Designing a minibinder against a DUF6972 family protein

The starting design is a 63-residue minibinder that rests mainly through its first helix against its target, a DUF6972 family protein from Planctomycetia.

Target sequence: MIDDDPPPGKPPTVAPAAPKGLSGRTGLSYDNKHLQKHLPDTPEAAKLLKKGDAAHVFTDEVTLRRGEAEIIARGKSTGVVRGTERYGLRFDEPVGYRIDPVTGNKLPLHDGELTLDPTTGKYHLMPRTRPAT

Starting binder: MKLPLPDFDDLDAYDAYMALRRFLKKKGIPTTTTTLTFIKEYVETGDEYYDDDEAYEFIKEVL

The two are predicted to dock like this:
């Protein structure tokens, strides 16, 4: 008698699906070369300001890691840009701020964006001045 | 002739444009009207600038 094979994976259903997210995706890791420049009081963020560039930083690393978990769990895709996937989420309270390189003024930011390179599974976060939606 | 001022929809795009413009100038890419127009279009399609080397390699292909 032929043994039952394990059932093959469920074939994809073509019906319109809920918006894709990162929940359940494997092989993801934070790209640490982009971490420190988005944290306050780091040499990397200070270097941007010294060059005359704005710095976009999270309030602290705890806030960044919470935003990371929230965007992975419930962030909305905002598109694909030059091969990278983008996911956004607007938070009720500010998650970071933009530092003006001339004045030093801080603009509170409510939006987080996750940028993912799907070929490596590496991603990073940046706070944004505009809503994801 | 004077180079045109940036006209962006949002502050993130402006920030990315100014950072990329400064970076390319540091790399010795002339700040001509053609280069600045390309940088503006590059930023507007992605509205971020997160990797200098990636951006530089892409822009080199079209300059």
């Amino acid at each position: 008698m032929i043994d039952d094979d394990p059932p093959p994976g469920k074939p994809p259903t073509v019906a319109p699906a809920a918006p894709k997210g990162l929940s359940g995706r494997t092989g993801l890791s934070y790209d640490n070369k982009h971490l420190q420049k988005h944290l306050p009081d780091t040499p990397e963020a200070a270097k941007l300001l010294k060059k005359g560039d704005a710095a976009h930083v999270f309030t602290d690393e705890v806030t960044l890691r919470r935003g990371e978990a929230e965007i992975i769990a419930r962030g909305k895709s905002t598109g694909v840009v030059r091969g990278t996937e983008r996911y956004g989420l607007r938070f009720d309270e500010p998650v970071g701020y933009r530092i003006d390189p001339v004045t030093g003024n801080k603009l509170p930011l409510h939006d987080g964006e996750l940028t993912l390179d799907p070929t490596t599974g590496k991603y990073h976060l940046m706070p944004r001045t505009r809503p994801a939606t | 002739m004077k180079l045109p001022l940036p006209d962006f929809d949002d502050l993130d795009a402006y920030d990315a444009y100014m950072a990329l413009r400064r970076f390319l100038k540091k790399k010795g890419i002339p700040t001509t009207t053609t280069t600045l127009t390309f940088i503006k279009e590059y930023v507007e399609t992605g509205d971020e600038y997160y990797d200098d080397d990636e951006a530089y390699e892409f822009i080199k292909e079209v300059l």

Binder Asp10, Asp12 and Asp15 form salt bridges with target Arg130, Arg128 and Arg98, respectively, and binder Leu11 lies against target Arg98 and Thr129. Binder Arg22 pairs with target Asp53, while Tyr42 and Thr45 on the binder's second helix hydrogen-bond to target Arg82. All structures and binding changes here are computed, and none has been checked by experiment. Each candidate makes one binder mutation in the working design, the best so far, which changes only when a candidate beats it.

What does alanine 19 to lysine do in the first helix? It underperforms in silico. Like alanine, lysine touches target Asp53, but it forms no salt bridge there, and the binder shifts.

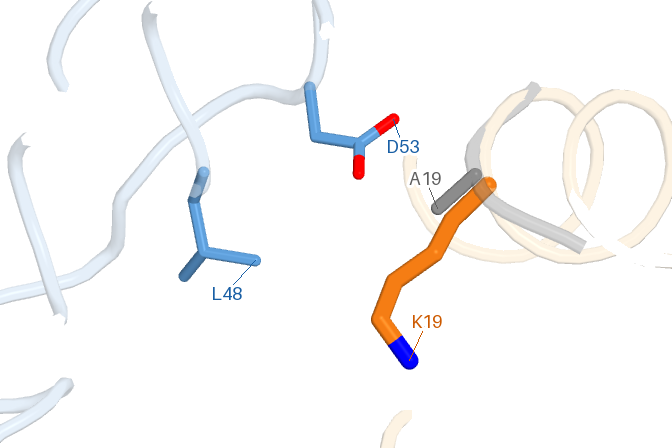
Alanine 19 to lysine near target Leu48 and Asp53, with the old side chain gray, the new one orange and target residues blue. These views use one predicted model apiece and draw its polar contacts as dashes; the description keeps to bonds found in a majority of the models.

How does methionine 1 to glutamine fare? The prediction is essentially unchanged. Neither residue keeps in contact with the target from this terminal loop, and a new salt bridge between binder Asp52 and target Lys51 brings no evident benefit.

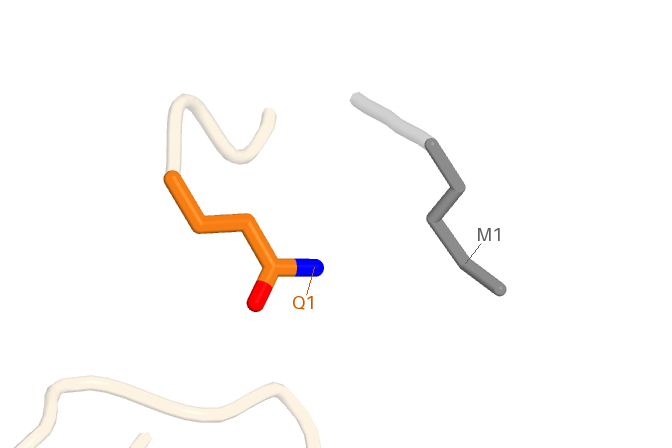
Methionine 1 to glutamine, with the old binder laid onto the new pose and no target residue close enough to draw.

What about leucine 11 to valine, in the first helix? The modelled interaction gets weaker. Valine may be too short to cover target Arg98 and Thr129 as leucine does, although this candidate cannot be placed reliably.

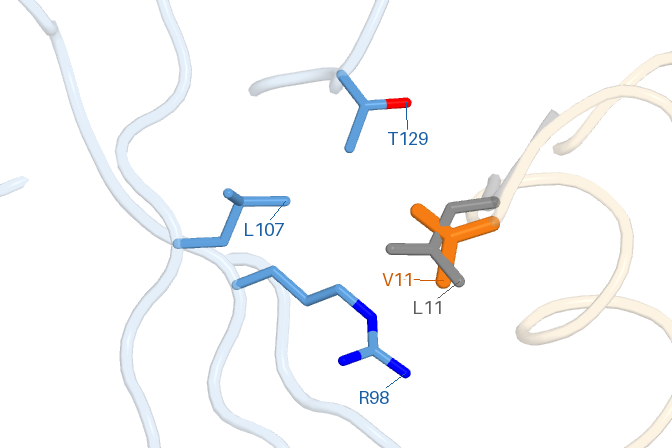
Leucine 11 to valine, with target Arg98, Leu107 and Thr129.

And leucine 11 to alanine? The calculation strongly disfavors it. Its placement is again uncertain, but the trend suggests that the more of leucine's nonpolar surface is removed, the greater the cost.

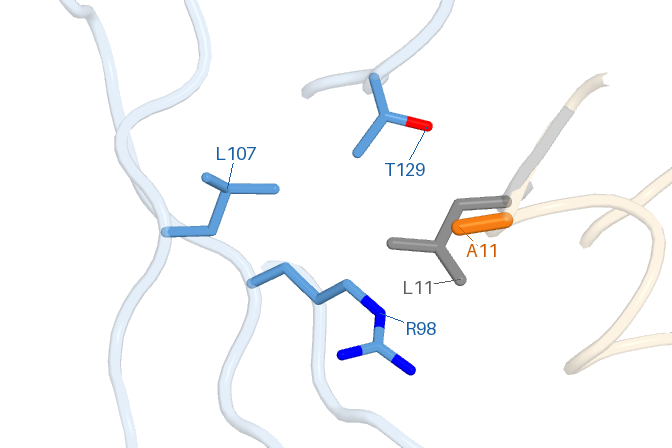
Leucine 11 to alanine, with target Arg98, Leu107 and Thr129.

What follows from aspartate 47 to glutamate, in the loop after the second helix? The candidate comes out level in the prediction. Aspartate has no lasting contact, and the longer glutamate only grazes target Arg86. Binder Asp52 gains a salt bridge to target Lys51 as binder Asp51 loses one to target Lys33, perhaps an even trade.

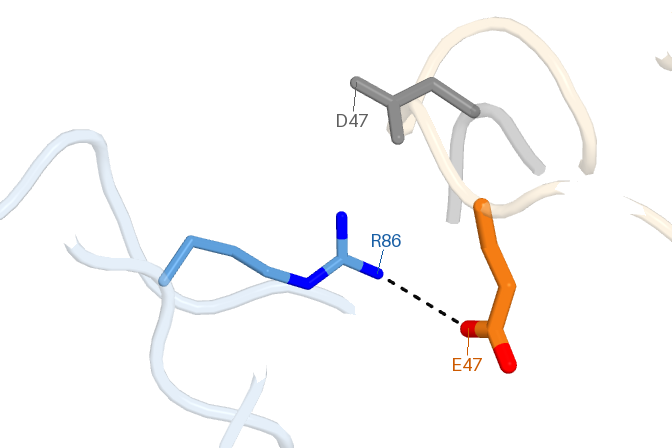
Aspartate 47 to glutamate near target Arg86, with the old binder laid onto the new pose.

How does tyrosine 42 to asparagine compare? It performs about equally in silico. The position gives up its packing and hydrogen bonds with target Arg82, but the binder shifts, and new contacts may compensate, including binder Thr45 with target Arg128 and binder Glu54 with target Lys33.

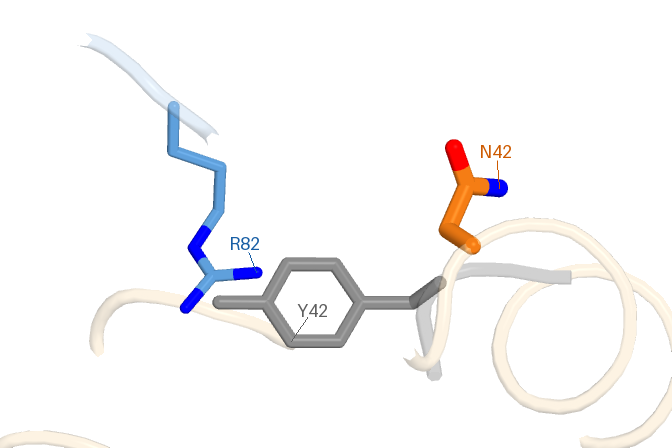
Tyrosine 42 to asparagine, with target Arg82.

What does aspartate 47 to valine do? It comes out far ahead in the prediction and becomes the working design. Where aspartate had no steady partner, valine rests against target Arg128 and hydrogen-bonds through its backbone to target Arg86. The binder shifts, its Gly46 backbone bonding to target Arg82 and its Asp10 switching salt-bridge partner from target Arg130 to Arg128. Since glutamate made little difference, a compact nonpolar side chain may seat this loop better than an acid can.

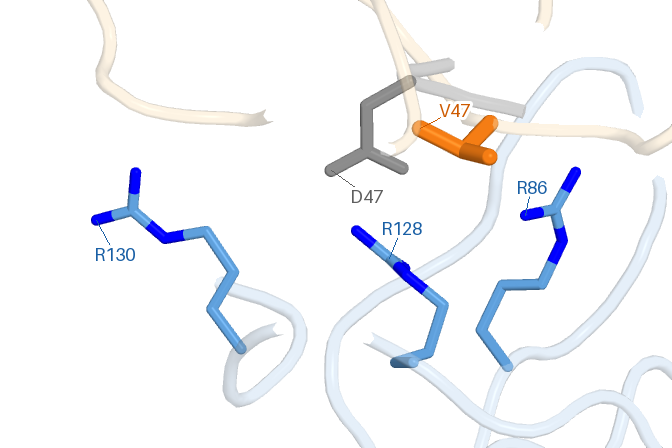
Aspartate 47 to valine, with target Arg86, Arg128 and Arg130.

What about aspartate 10 to asparagine, just before the first helix? The modelled interaction gets much weaker. Asparagine still lies against target Arg130 but loses the salt bridge to target Arg128. The side chains are nearly the same size, which points to charge as the cause.

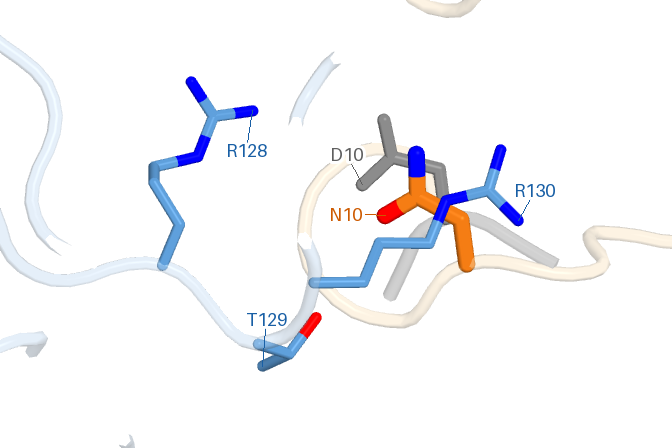
Aspartate 10 to asparagine, with target Arg128, Thr129 and Arg130.

How does lysine 25 to glutamate fare in the first helix? It outperforms the working design in silico and is carried forward alongside Val47. Neither residue holds a target contact, and binder Arg22 loses its packing against target Gly52, so the contacts do not explain the gain. A more negative binder may simply suit this basic surface.

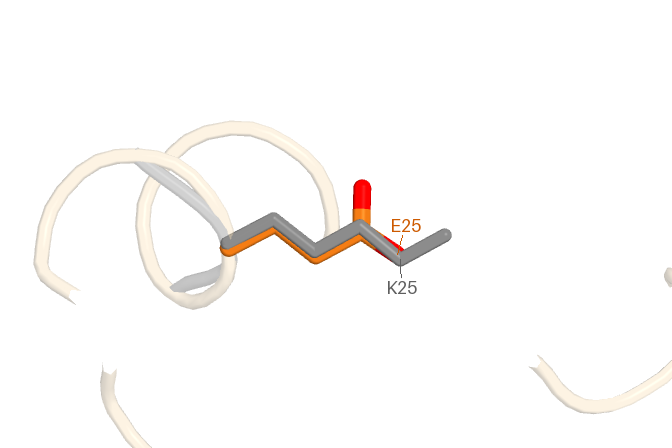
Lysine 25 to glutamate, with no target residue close enough to draw.

What happens with tyrosine 42 to aspartate? It falls far behind in the prediction. Tyrosine leans on target Arg82 and hydrogen-bonds to it, whereas the variant has no dependable placement. Asparagine was tolerated earlier, so losing the ring is not a sufficient explanation: the added charge may matter, or the working design may now rely more on tyrosine.

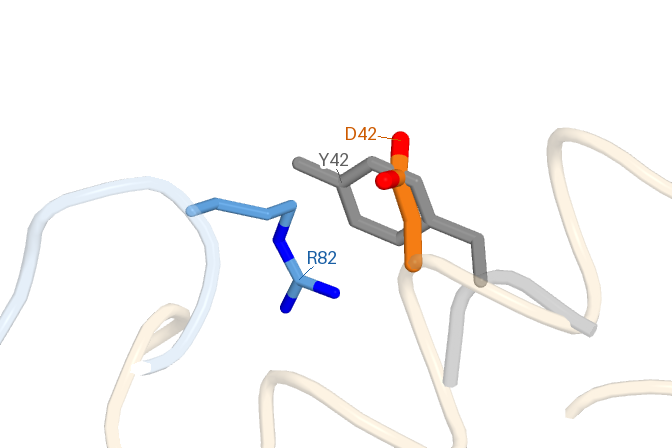
Tyrosine 42 to aspartate near target Arg82, with the variant laid onto the earlier design's pose.

Where does glutamate 48 to aspartate lead? This loop mutation is strongly disfavored by the calculation. Glutamate forms a salt bridge with target Arg86, while aspartate sits against target Met126 instead, and backbone hydrogen bonds from binder Tyr42 and Gly46 to target Arg82 disappear. The charge is the same, so reach probably matters.

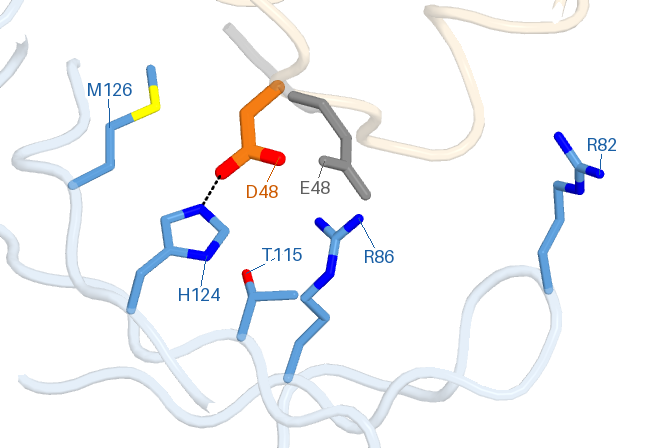
Glutamate 48 to aspartate, with target Arg82, Arg86, His124 and Met126 among the residues drawn.

And glutamate 48 to alanine? It underperforms by a wide margin in silico. Alanine likewise trades the bridge to target Arg86 for contact with target Met126, and the binder shifts, losing hydrogen bonds to target Arg82. Both results suggest that glutamate's bridge anchors the loop.

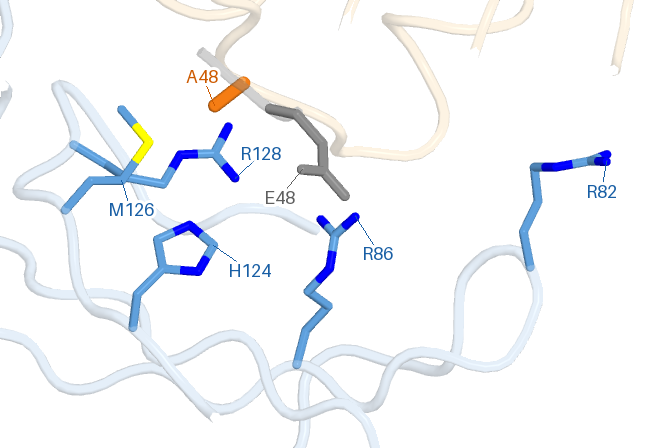
Glutamate 48 to alanine, with target Arg82, Arg86, His124, Met126 and Arg128.

What does leucine 11 to phenylalanine do? Predicted binding gets much weaker. The ring keeps leucine's contacts with target Arg98 and Thr129 and adds target Leu107, so contacts alone do not account for the drop. With smaller residues also disfavored, the site seems to prefer leucine's particular size and shape.

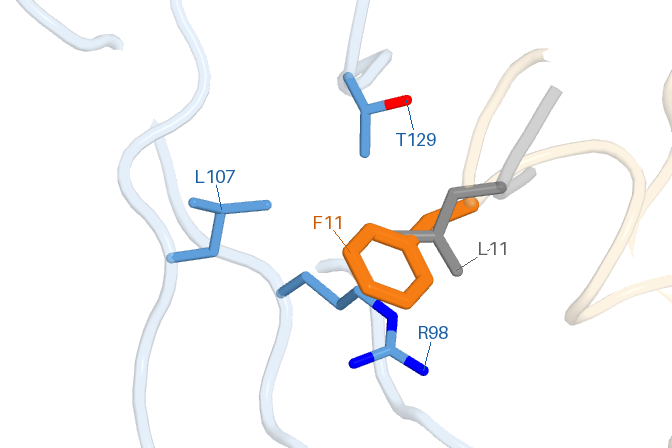
Leucine 11 to phenylalanine, with target Arg98, Leu107 and Thr129.

How does aspartate 10 to glutamine compare? It comes out far behind in the prediction. Glutamine loses the bridge to target Arg128 and only brushes target Thr129, Arg130 and Pro131. The binder shifts, and its Gly46, Val47 and Tyr49 lose backbone hydrogen bonds to the target. As with asparagine, the missing charge is the likely cause.

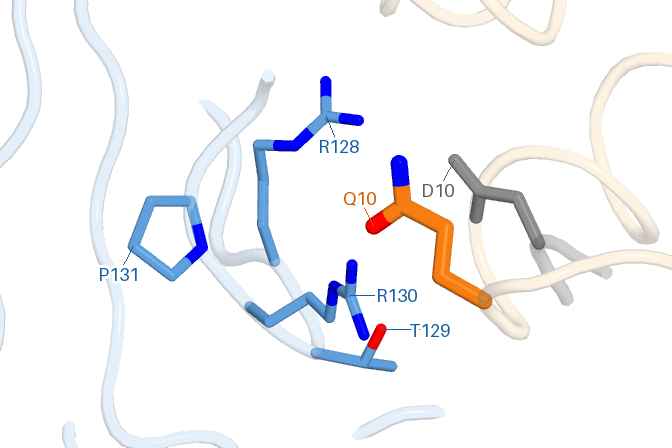
Aspartate 10 to glutamine, with target Arg128, Thr129, Arg130 and Pro131.

What about aspartate 51 to serine, in the loop before the third helix? The calculation shows no clear preference. Both residues only skim target Lys37 and Leu48, with serine also just reaching target Lys51, so the acid appears dispensable.

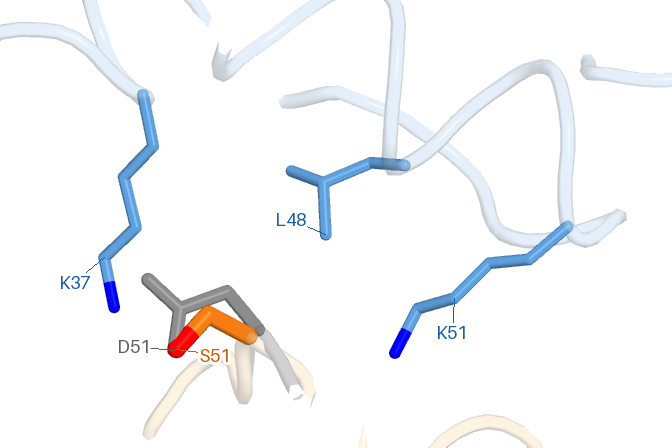
Aspartate 51 to serine, with target Lys37, Leu48 and Lys51.

And aspartate 51 to lysine? The modelled interaction weakens sharply. Lysine makes only glancing contact with target Thr84, and binder Tyr49 loses its hold on target His38 and Pro127. Since serine is tolerated, lysine's length or its positive charge near the target's lysines may unsettle the loop.

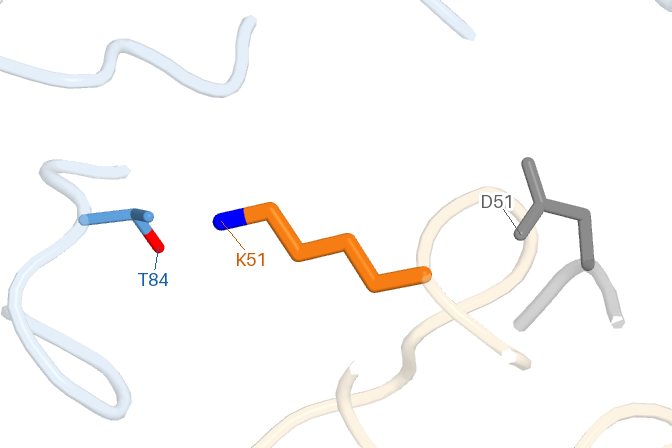
Aspartate 51 to lysine near target Thr84, with the old binder laid onto the new pose.

What follows from arginine 22 to proline? The candidate greatly underperforms in silico and cannot be placed with confidence. Arginine hydrogen-bonds to the backbone of target Gly52 and forms a salt bridge with target Asp53. Proline's side chain can do neither and may also distort the first helix.

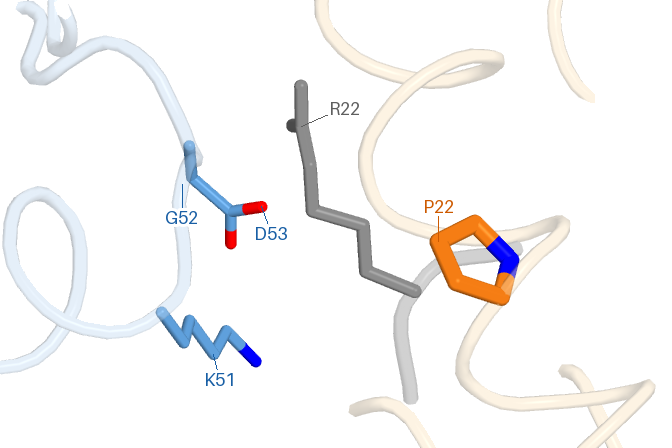
Arginine 22 to proline, with target Lys51, Gly52 and Asp53.

How does tyrosine 49 to glycine fare? The calculation heavily disfavors it. This loop tyrosine nestles against target His38, His56 and Met126, hydrogen-bonds to the backbone of target Pro127, and bonds through its own backbone to target Lys37. Glycine keeps none of this and probably leaves the loop more flexible.

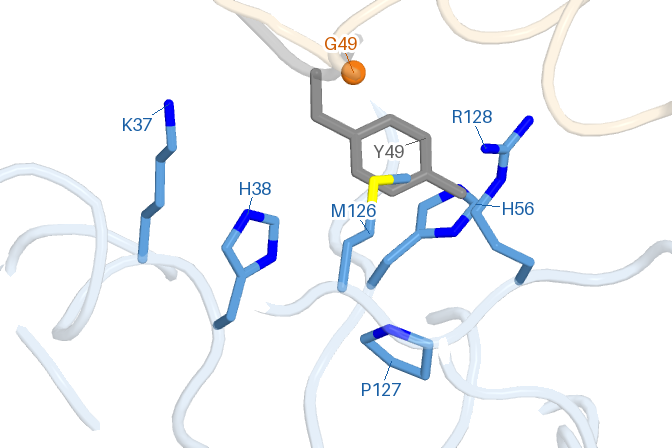
Tyrosine 49 to glycine, with target Lys37, His38, His56, Met126, Pro127 and Arg128.

What does arginine 22 to methionine do? It lands far behind in the prediction. Methionine touches target Gly52 and Asp53 without arginine's hydrogen bond or salt bridge, and binder Tyr49 loses its bond to target Pro127. Methionine suits helices, so arginine's charged tip is probably what counts.

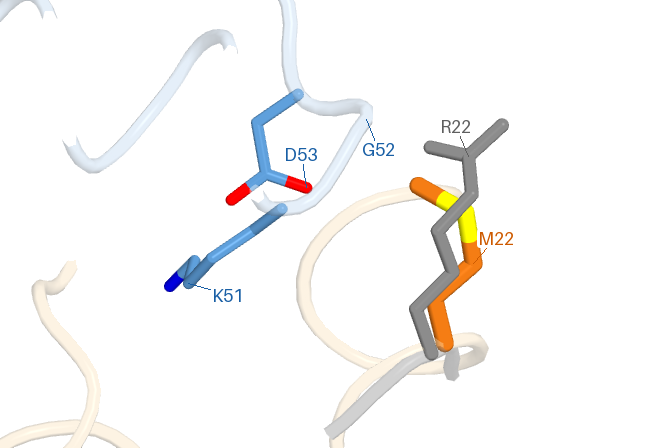
Arginine 22 to methionine, with target Lys51, Gly52 and Asp53.

The best design overall combines aspartate 47 to valine with lysine 25 to glutamate. It far outperforms the start in silico, and its interface is modelled with confidence.

Final binder: MKLPLPDFDDLDAYDAYMALRRFLEKKGIPTTTTTLTFIKEYVETGVEYYDDDEAYEFIKEVL

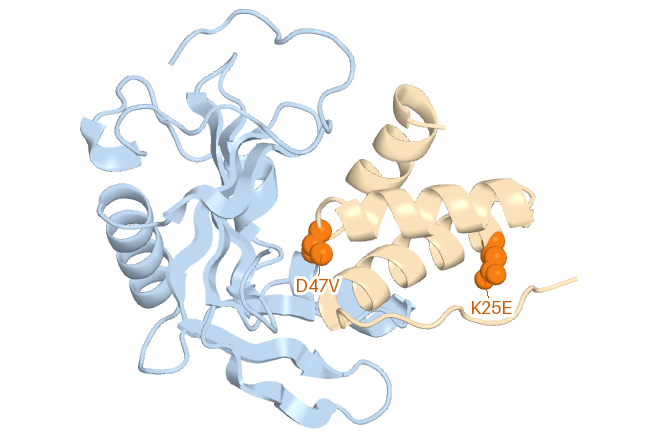
The final complex, with the target pale blue, the binder pale orange and side chains that differ from the start as orange spheres.

The predictions favor a binder that meets this target's arginines with well-placed acids: binder Asp10 and Asp12 for target Arg128, binder Asp15 for target Arg98, and binder Glu48, at its full length, for target Arg86. Binder Asp52 and Glu54 add bridges to target Lys51 and Lys37, though they, like Asp12 and Asp15, are supported only by modelled contacts. The target's Asp53 calls for the opposite charge, supplied by binder Arg22.

For packing, the calculation prefers leucine at binder position 11, valine at 47 against target Arg128, and tyrosine at 49 among the target's histidines, with binder Tyr42 retained beside target Arg82. Away from direct contact, it favors glutamate over lysine at binder position 25. The binder changes it argues against are neutral amides at 10, smaller or bulkier residues at 11, lysine at 19 or 51, loss of the arginine at 22, aspartate at 42, a shorter side chain at 48 and glycine at 49.